Student: The target is a 2-dehydropantoate 2-reductase N-terminal domain-containing protein from Micrococcaceae: MRILIAGAGATGGYFGARLIQAGRNVTFLVRPRLAEQLRDGLRLNGPGGKETVPVATVTTKDLKGTYDLVVVAVKAGALPTVIDQIAPALGEETMILPFLNGMAHLTALTNRFRAAQVLGGS

The starting design is an 86-residue minibinder: PTKKEIARQKRLALIFEVLQDLINIARNAIAYPKSTAQIVNAFGGDVDEFHASLDPILADTIKKRPEFYKRYKDEIDAWYELKAAQ

A model of the two together, with the target as the first chain:
Amino acid sequence: MRILIAGAGATGGYFGARLIQAGRNVTFLVRPRLAEQLRDGLRLNGPGGKETVPVATVTTKDLKGTYDLVVVAVKAGALPTVIDQIAPALGEETMILPFLNGMAHLTALTNRFRAAQVLGGS
Amino acid sequence: PTKKEIARQKRLALIFEVLQDLINIARNAIAYPKSTAQIVNAFGGDVDEFHASLDPILADTIKKRPEFYKRYKDEIDAWYELKAAQ
Repeated sequence: MRILIAGAGATGGYFGARLIQAGRNVTFLVRPRLAEQLRDGLRLNGPGGKETVPVATVTTKDLKGTYDLVVVAVKAGALPTVIDQIAPALGEETMILPFLNGMAHLTALTNRFRAAQVLGGS
Repeated sequence: PTKKEIARQKRLALIFEVLQDLINIARNAIAYPKSTAQIVNAFGGDVDEFHASLDPILADTIKKRPEFYKRYKDEIDAWYELKAAQ
């Protein structure tokens, strides 16, 4: 299962990184600068010492192919831009998970995409 | 059931497993504070603002998906008990 994180801020970054540690196939939609900063992965201090968590990234320009789950973790101000950016990642069976609380996210996503694909939009 | 319906059911089951991971992952933000701060900082965030943001996300999920709460009740209740102890 292929998971795209749209919104690589604190919330999207945290949950995405922990999903990678849990063995999930996660890719972050990021700007080129953050892709470069994450090139060598995340170096974390764990109970057993230091570990490196490999982090897959994609930029908007290189976003191709569909994902099974797209997590939308952006603030309301960035939502119109992100809606347009994720459209190439959506297939018929793709599910969209809005992470941030707000009726504006559900309304904007269900206006652009099928409500059946939006978790919380039924 | 058709092959398409079986594939859809398998995909939905995997999505629900990922949602279960997210509950446990929210708890890990408290259990592993050093690596949580390292991740949050690597993505340009503030760890105190991050912790303040967790509650609305889980509450919104429960509100919009009552079947999710029923399925994962023990894990969700444990999260709120852990948060209340902070």

Where do they meet?

Tutor: Three binder helices cover a largely hydrophobic site. It includes a target helix carrying Tyr14, Phe15, Arg18 and Leu19, strand residues such as Leu42, Leu44 and Leu97, and charged loop residues. All structures and changes in binding here are computer predictions, with no laboratory measurement behind them.

Student: Each round alters the incumbent, the best binder so far. What does Gln38→Thr do in helix 2?

Tutor: It is predicted to impair binding. Gln38 lies against the target's Leu44 and Asn45, hydrogen bonding to both the backbone and side chain of Asn45. Threonine keeps only Leu44, probably because it is too short to reach further.

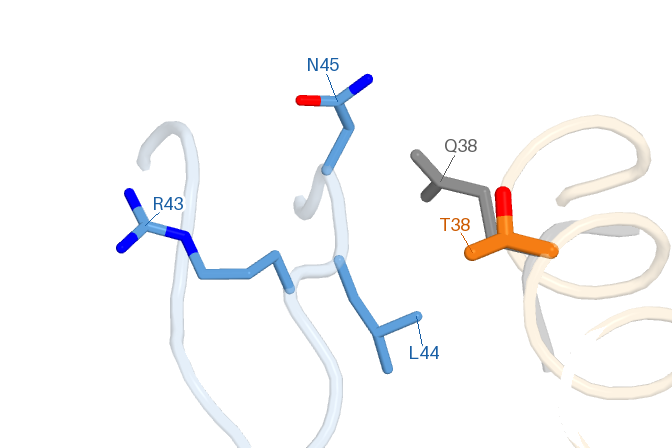
Gln38→Thr near target Arg43, Leu44 and Asn45, with the old side chain gray, the new one orange and the target's residues blue. The close-ups each come from a single predicted structure, whose polar contacts are dashed; a bond that most other predictions lack is treated as absent in the text.

Student: And its neighbor, Ile39→Arg?

Tutor: That ranks far lower. Isoleucine nestles among the target's Tyr14, Ala17, Arg18 and Leu44. Arginine gives up this packing and brings a positive charge close to Arg18. The binder shifts, plausibly through repulsion and poorer fit.

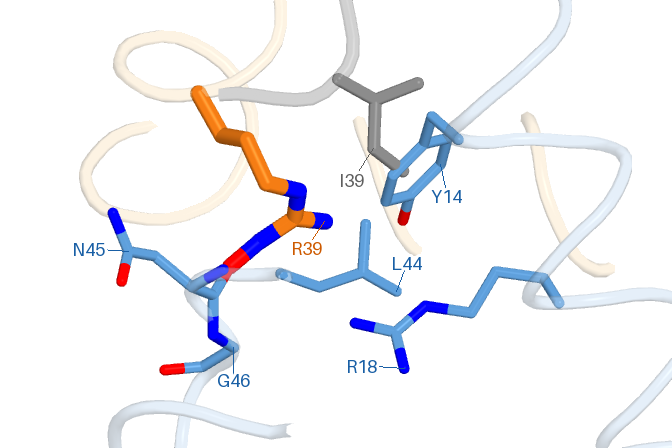
Ile39→Arg with target Tyr14, Arg18, Leu44 and Asn45.

Student: What about Ala26→Pro in helix 1?

Tutor: It is predicted to be very damaging. Ala26 rests on target Phe15, whereas the proline variant has no reliable placement on the target. Proline lacks the amide hydrogen a helix needs, so distortion is a likely cause.

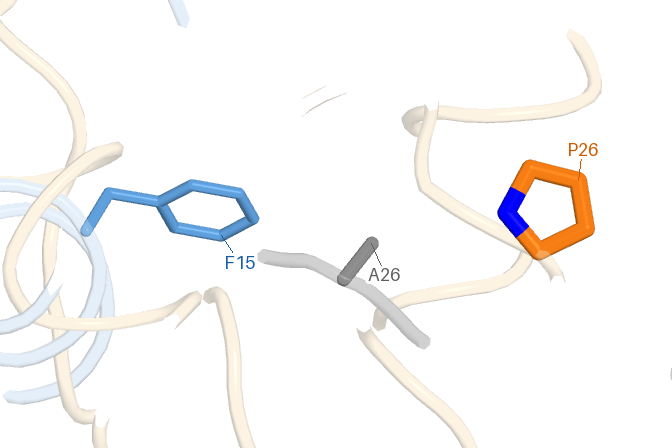
Ala26→Pro beside target Phe15.

Student: And Ala26→Ser?

Tutor: Serine is predicted to diminish binding, though less severely. It meets target Met103 instead of Phe15, and binder Leu54 loses Phe15 too. Despite new contacts with the target's Met103 and Leu106, a small nonpolar side chain seems to suit this spot better.

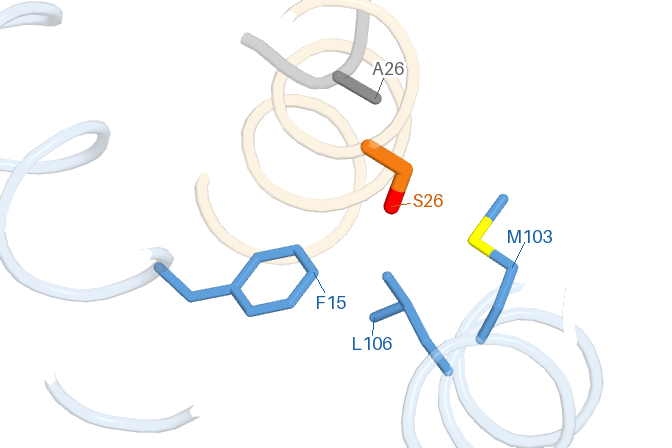
Ala26→Ser with target Phe15, Met103 and Leu106.

Student: How does Phe43→Leu fare, in helix 2?

Tutor: It ranks much lower. The phenylalanine ring occupies a pocket formed by target Ala8, Gly13, Phe28, Leu38 and Leu42. Leucine reaches just Gly13 and Leu42, suggesting that it underfills the space. The backbone hydrogen bonds linking binder Ile25 and Ala29 with target Tyr14 also disappear.

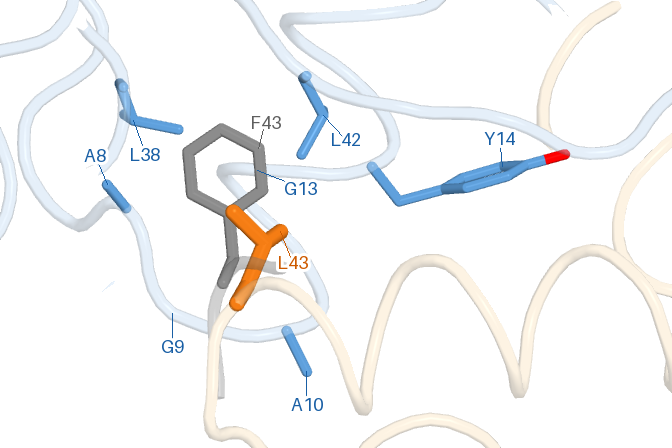
Phe43→Leu among target Ala8, Gly13, Leu38 and Leu42.

Student: What happens with Thr36→Trp in the same helix?

Tutor: It is predicted to impair binding sharply. Threonine touches target Tyr14 and hydrogen bonds to Arg18. Tryptophan retains only the Tyr14 contact, and the same two backbone bonds vanish. Its bulk may disturb how the helices sit around that tyrosine.

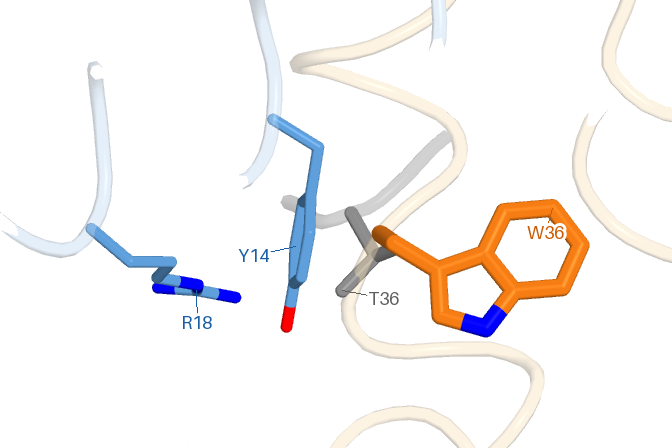
Thr36→Trp beside target Tyr14 and Arg18.

Student: What about Leu22→Phe + Gly45→Pro, in helix 1 and a loop?

Tutor: The pair ranks far lower. Leu22 originally fits against target Phe15, Leu19 and Phe99, while Gly45 grazes target Ala10. With both replaced, no dependable binding arrangement emerges. The ring might crowd the interface or proline might strain the loop, but we cannot separate their effects.

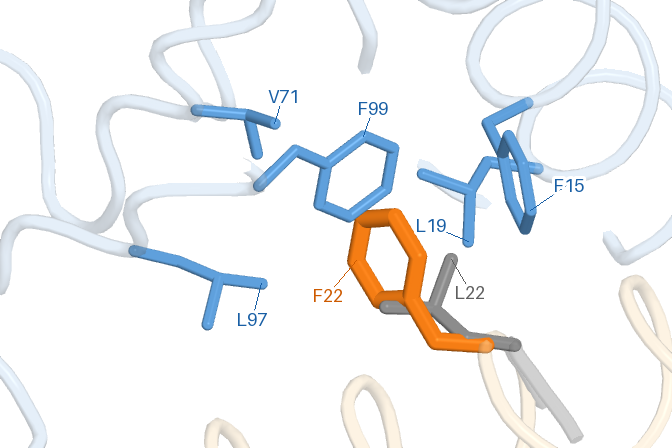
Leu22→Phe among target Phe15, Leu19, Leu97 and Phe99.

Student: And Arg11→Gln + Leu22→Ala, both in helix 1?

Tutor: Together they are predicted to diminish binding greatly. Arg11 forms salt bridges with target Asp68 and Glu93, while neutral glutamine merely brushes Met1. Alanine keeps none of leucine's hydrophobic contacts. Either loss, or both, could be responsible.

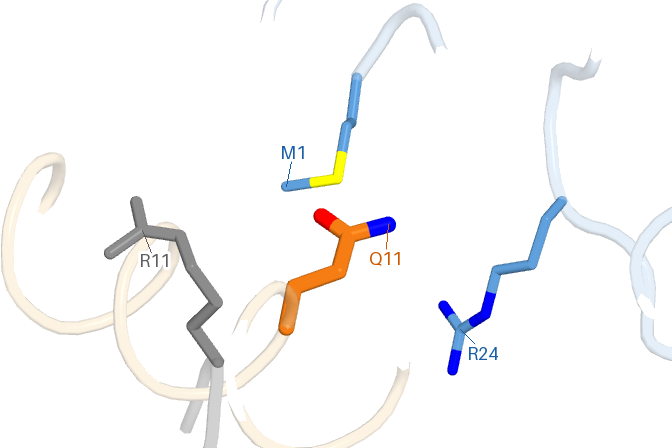
Arg11→Gln with target Met1 and Arg24.

Student: What does Phe43→Tyr do?

Tutor: It is predicted to be severely damaging. Where phenylalanine sits in its pocket, the tyrosine variant cannot be positioned with confidence. The only addition is a hydroxyl, which presumably finds neither room nor a hydrogen-bonding partner there.

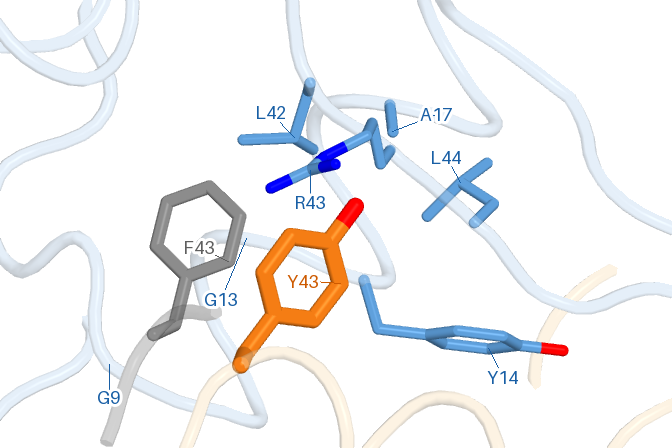
Phe43→Tyr near target Gly13, Tyr14, Ala17 and Leu42.

Student: And Ser53→Tyr, in helix 3?

Tutor: This ranks far below the incumbent. Serine hydrogen bonds to target Thr11, but tyrosine leans on Pro98 and Phe99. The binder moves, losing the backbone bonds with target Tyr14 and binder Ser35's bond to target Arg18. The ring may be too large for the original arrangement.

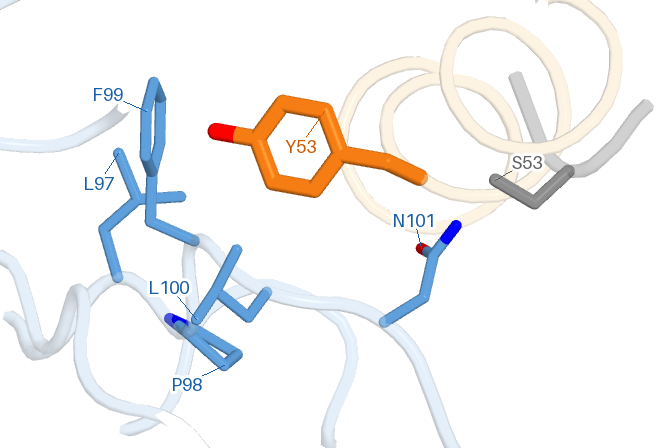
Ser53→Tyr with target Pro98, Phe99 and Leu100.

Student: What about Phe43→Asp?

Tutor: It ranks lower, though by less than leucine or tyrosine. Aspartate, whose charge suits a hydrophobic pocket poorly, makes no lasting target contact. The binder shifts, and its Phe50 and Ser53 pick up target Phe99. That might soften the loss, but the contacts don't settle why aspartate costs less.

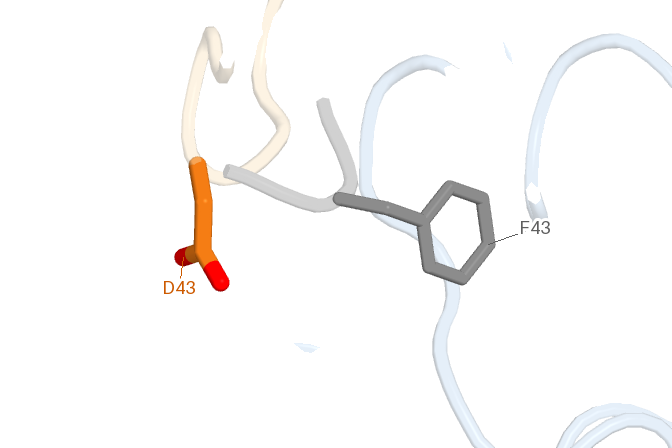
Phe43→Asp, with no target residue near enough to draw.

Student: How does Phe50→Tyr do in helix 3?

Tutor: The prediction is that it impairs binding badly. Phe50 lies against target Ala10, Thr11, Tyr14 and Phe15. Tyrosine keeps all but Phe15, which binder Leu54 also loses. The hydroxyl probably disrupts the nonpolar cluster around that ring.

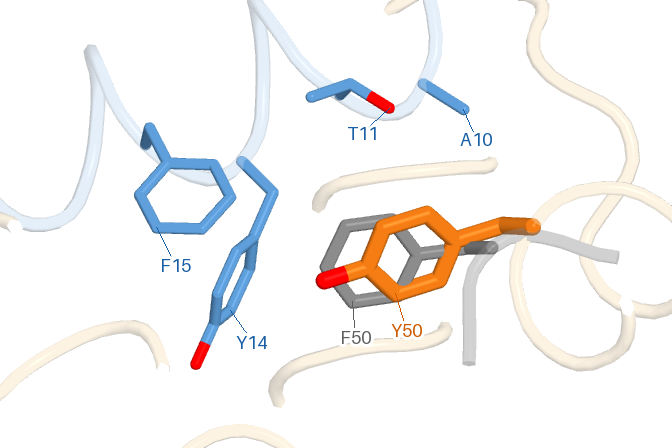
Phe50→Tyr with target Ala10, Thr11, Tyr14 and Phe15.

Student: And Ile25→Val in helix 1 + Phe50→Ser?

Tutor: That combination ranks much lower. Valine preserves isoleucine's contacts with target Tyr14, Phe15 and Arg18 but misses Leu19. Serine only skims target Thr11 and Phe15. Removing the ring looks like the greater disruption, although neither replacement appears alone.

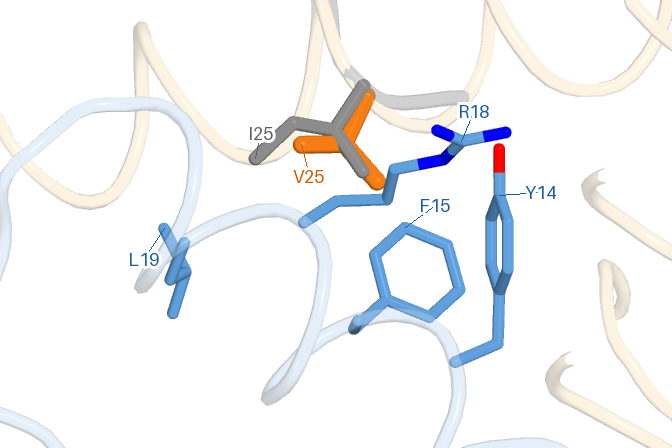
Ile25→Val with target Tyr14, Phe15, Arg18 and Leu19.

Student: What about Pro56→Arg in helix 3?

Tutor: It is predicted to improve binding and becomes the incumbent. Proline has a glancing contact with target Asn101, and arginine has no persistent contact at all. Elsewhere, binder Leu12 gains target Met95, while Gln38 loses a hydrogen bond to target Asn45. Removing proline may make the helix more regular, but the contacts offer no clear explanation.

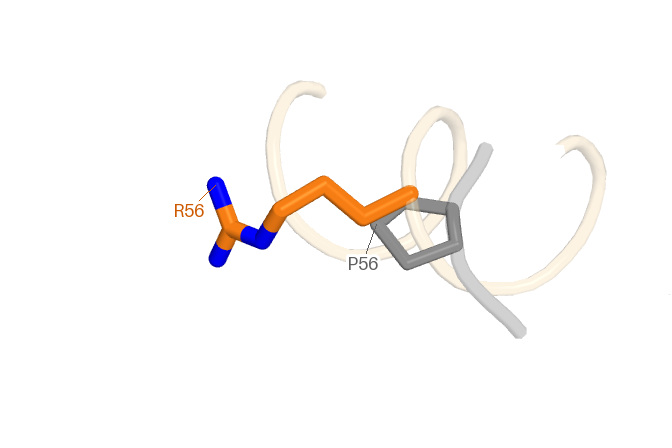
Pro56→Arg, with no target residue close enough to show.

Student: With Arg56 in place, what does Ala37→Val do in helix 2?

Tutor: It is predicted to be tolerated, ranking about level. Neither side chain engages the target consistently, so the added bulk seems to matter little. The incumbent keeps alanine.

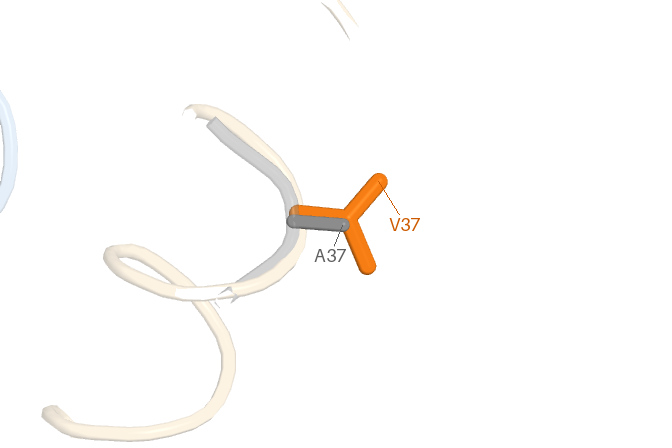
Ala37→Val, with no target residue within drawing range.

Student: And Tyr32→Asn, in the loop between helices 1 and 2?

Tutor: This is predicted to boost binding and is carried forward. In the incumbent, Tyr32 touches target Pro47 and makes a backbone hydrogen bond with Arg18, which asparagine only grazes. Binder Leu19, Val40 and Phe50 gain target Leu119, Tyr14 and Phe15, respectively, perhaps because the helices settle differently. The backbone bonds with Tyr14 and binder Thr36's bond to Arg18 go, so losing those cannot by itself explain the earlier setbacks.

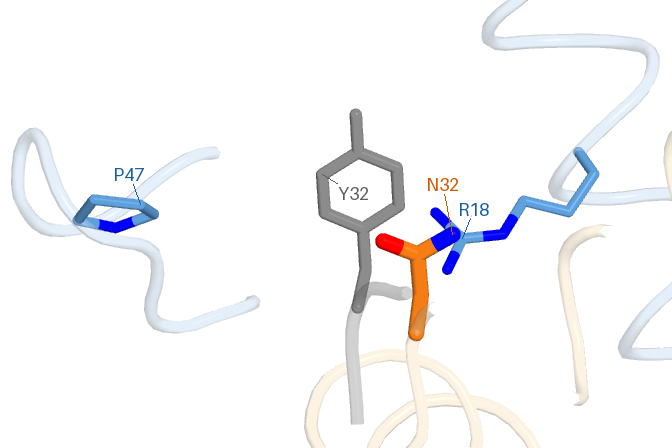
Tyr32→Asn beside target Arg18 and Pro47.

Student: What about Asn24→Asp + Asp55→Glu, in helices 1 and 3?

Tutor: The pair is predicted to be advantageous and joins the incumbent. Neither position holds a steady contact before or after. Binder Val18 trades target Leu69 for Met1, and binder Asp21 gains target Leu19, while binder Ser35 loses a hydrogen bond to target Arg18. These changes don't explain the gain, and neither replacement can take sole credit.

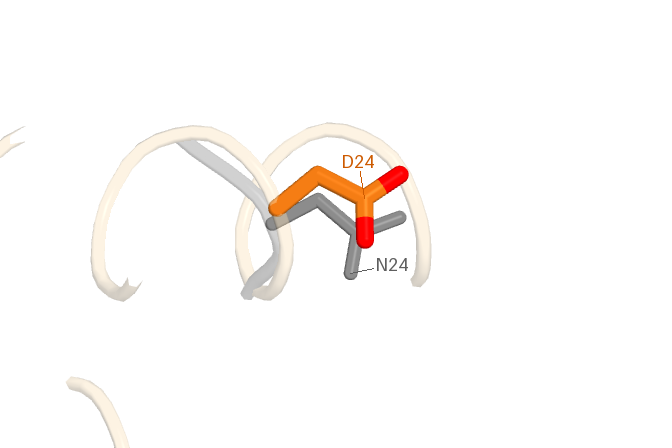
Asn24→Asp, with no target residue close enough to appear.

Student: Which design ranks highest overall?

Tutor: The one carrying Asn24→Asp + Tyr32→Asn + Asp55→Glu + Pro56→Arg. It ranks far above the start and has a confidently predicted interface: PTKKEIARQKRLALIFEVLQDLIDIARNAIANPKSTAQIVNAFGGDVDEFHASLERILADTIKKRPEFYKRYKDEIDAWYELKAAQ

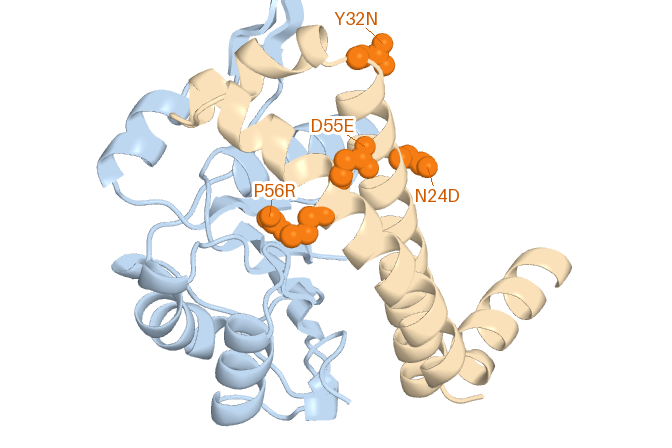
The final complex, with the target pale blue, the binder pale orange and the side chains that differ from the start as orange spheres.

Student: What does this target want from a binder?

Tutor: The predictions favor a closely fitted hydrophobic core. That means phenylalanine at binder position 43 for the pocket by target Phe28, Leu38 and Leu42, and another at 50 against target Tyr14 and Phe15. Binder Ile39 supplies nonpolar packing beside target Arg18, and Ala26 provides a small nonpolar surface for target Phe15. Binder Leu22 and Ile25 complete the core, though their evidence comes from paired replacements.

Around it, the favored binder has Gln38 reaching target Asn45, and compact side chains at 36 and 53. Its Arg8 and Arg11 pair with target Glu93, its Glu17 and Asp21 with target Arg24, and its Glu49 with target Lys75, although no round isolates these salt bridges.

The predictions disfavor hydroxyls on the two core phenylalanines, a smaller or charged residue at 43, positive charge at 39, large rings at 36 or 53, and proline or serine at 26. They favor keeping the core intact and varying positions at or beyond its edge, as with Asn32, Arg56 and the Asp24 and Glu55 pair.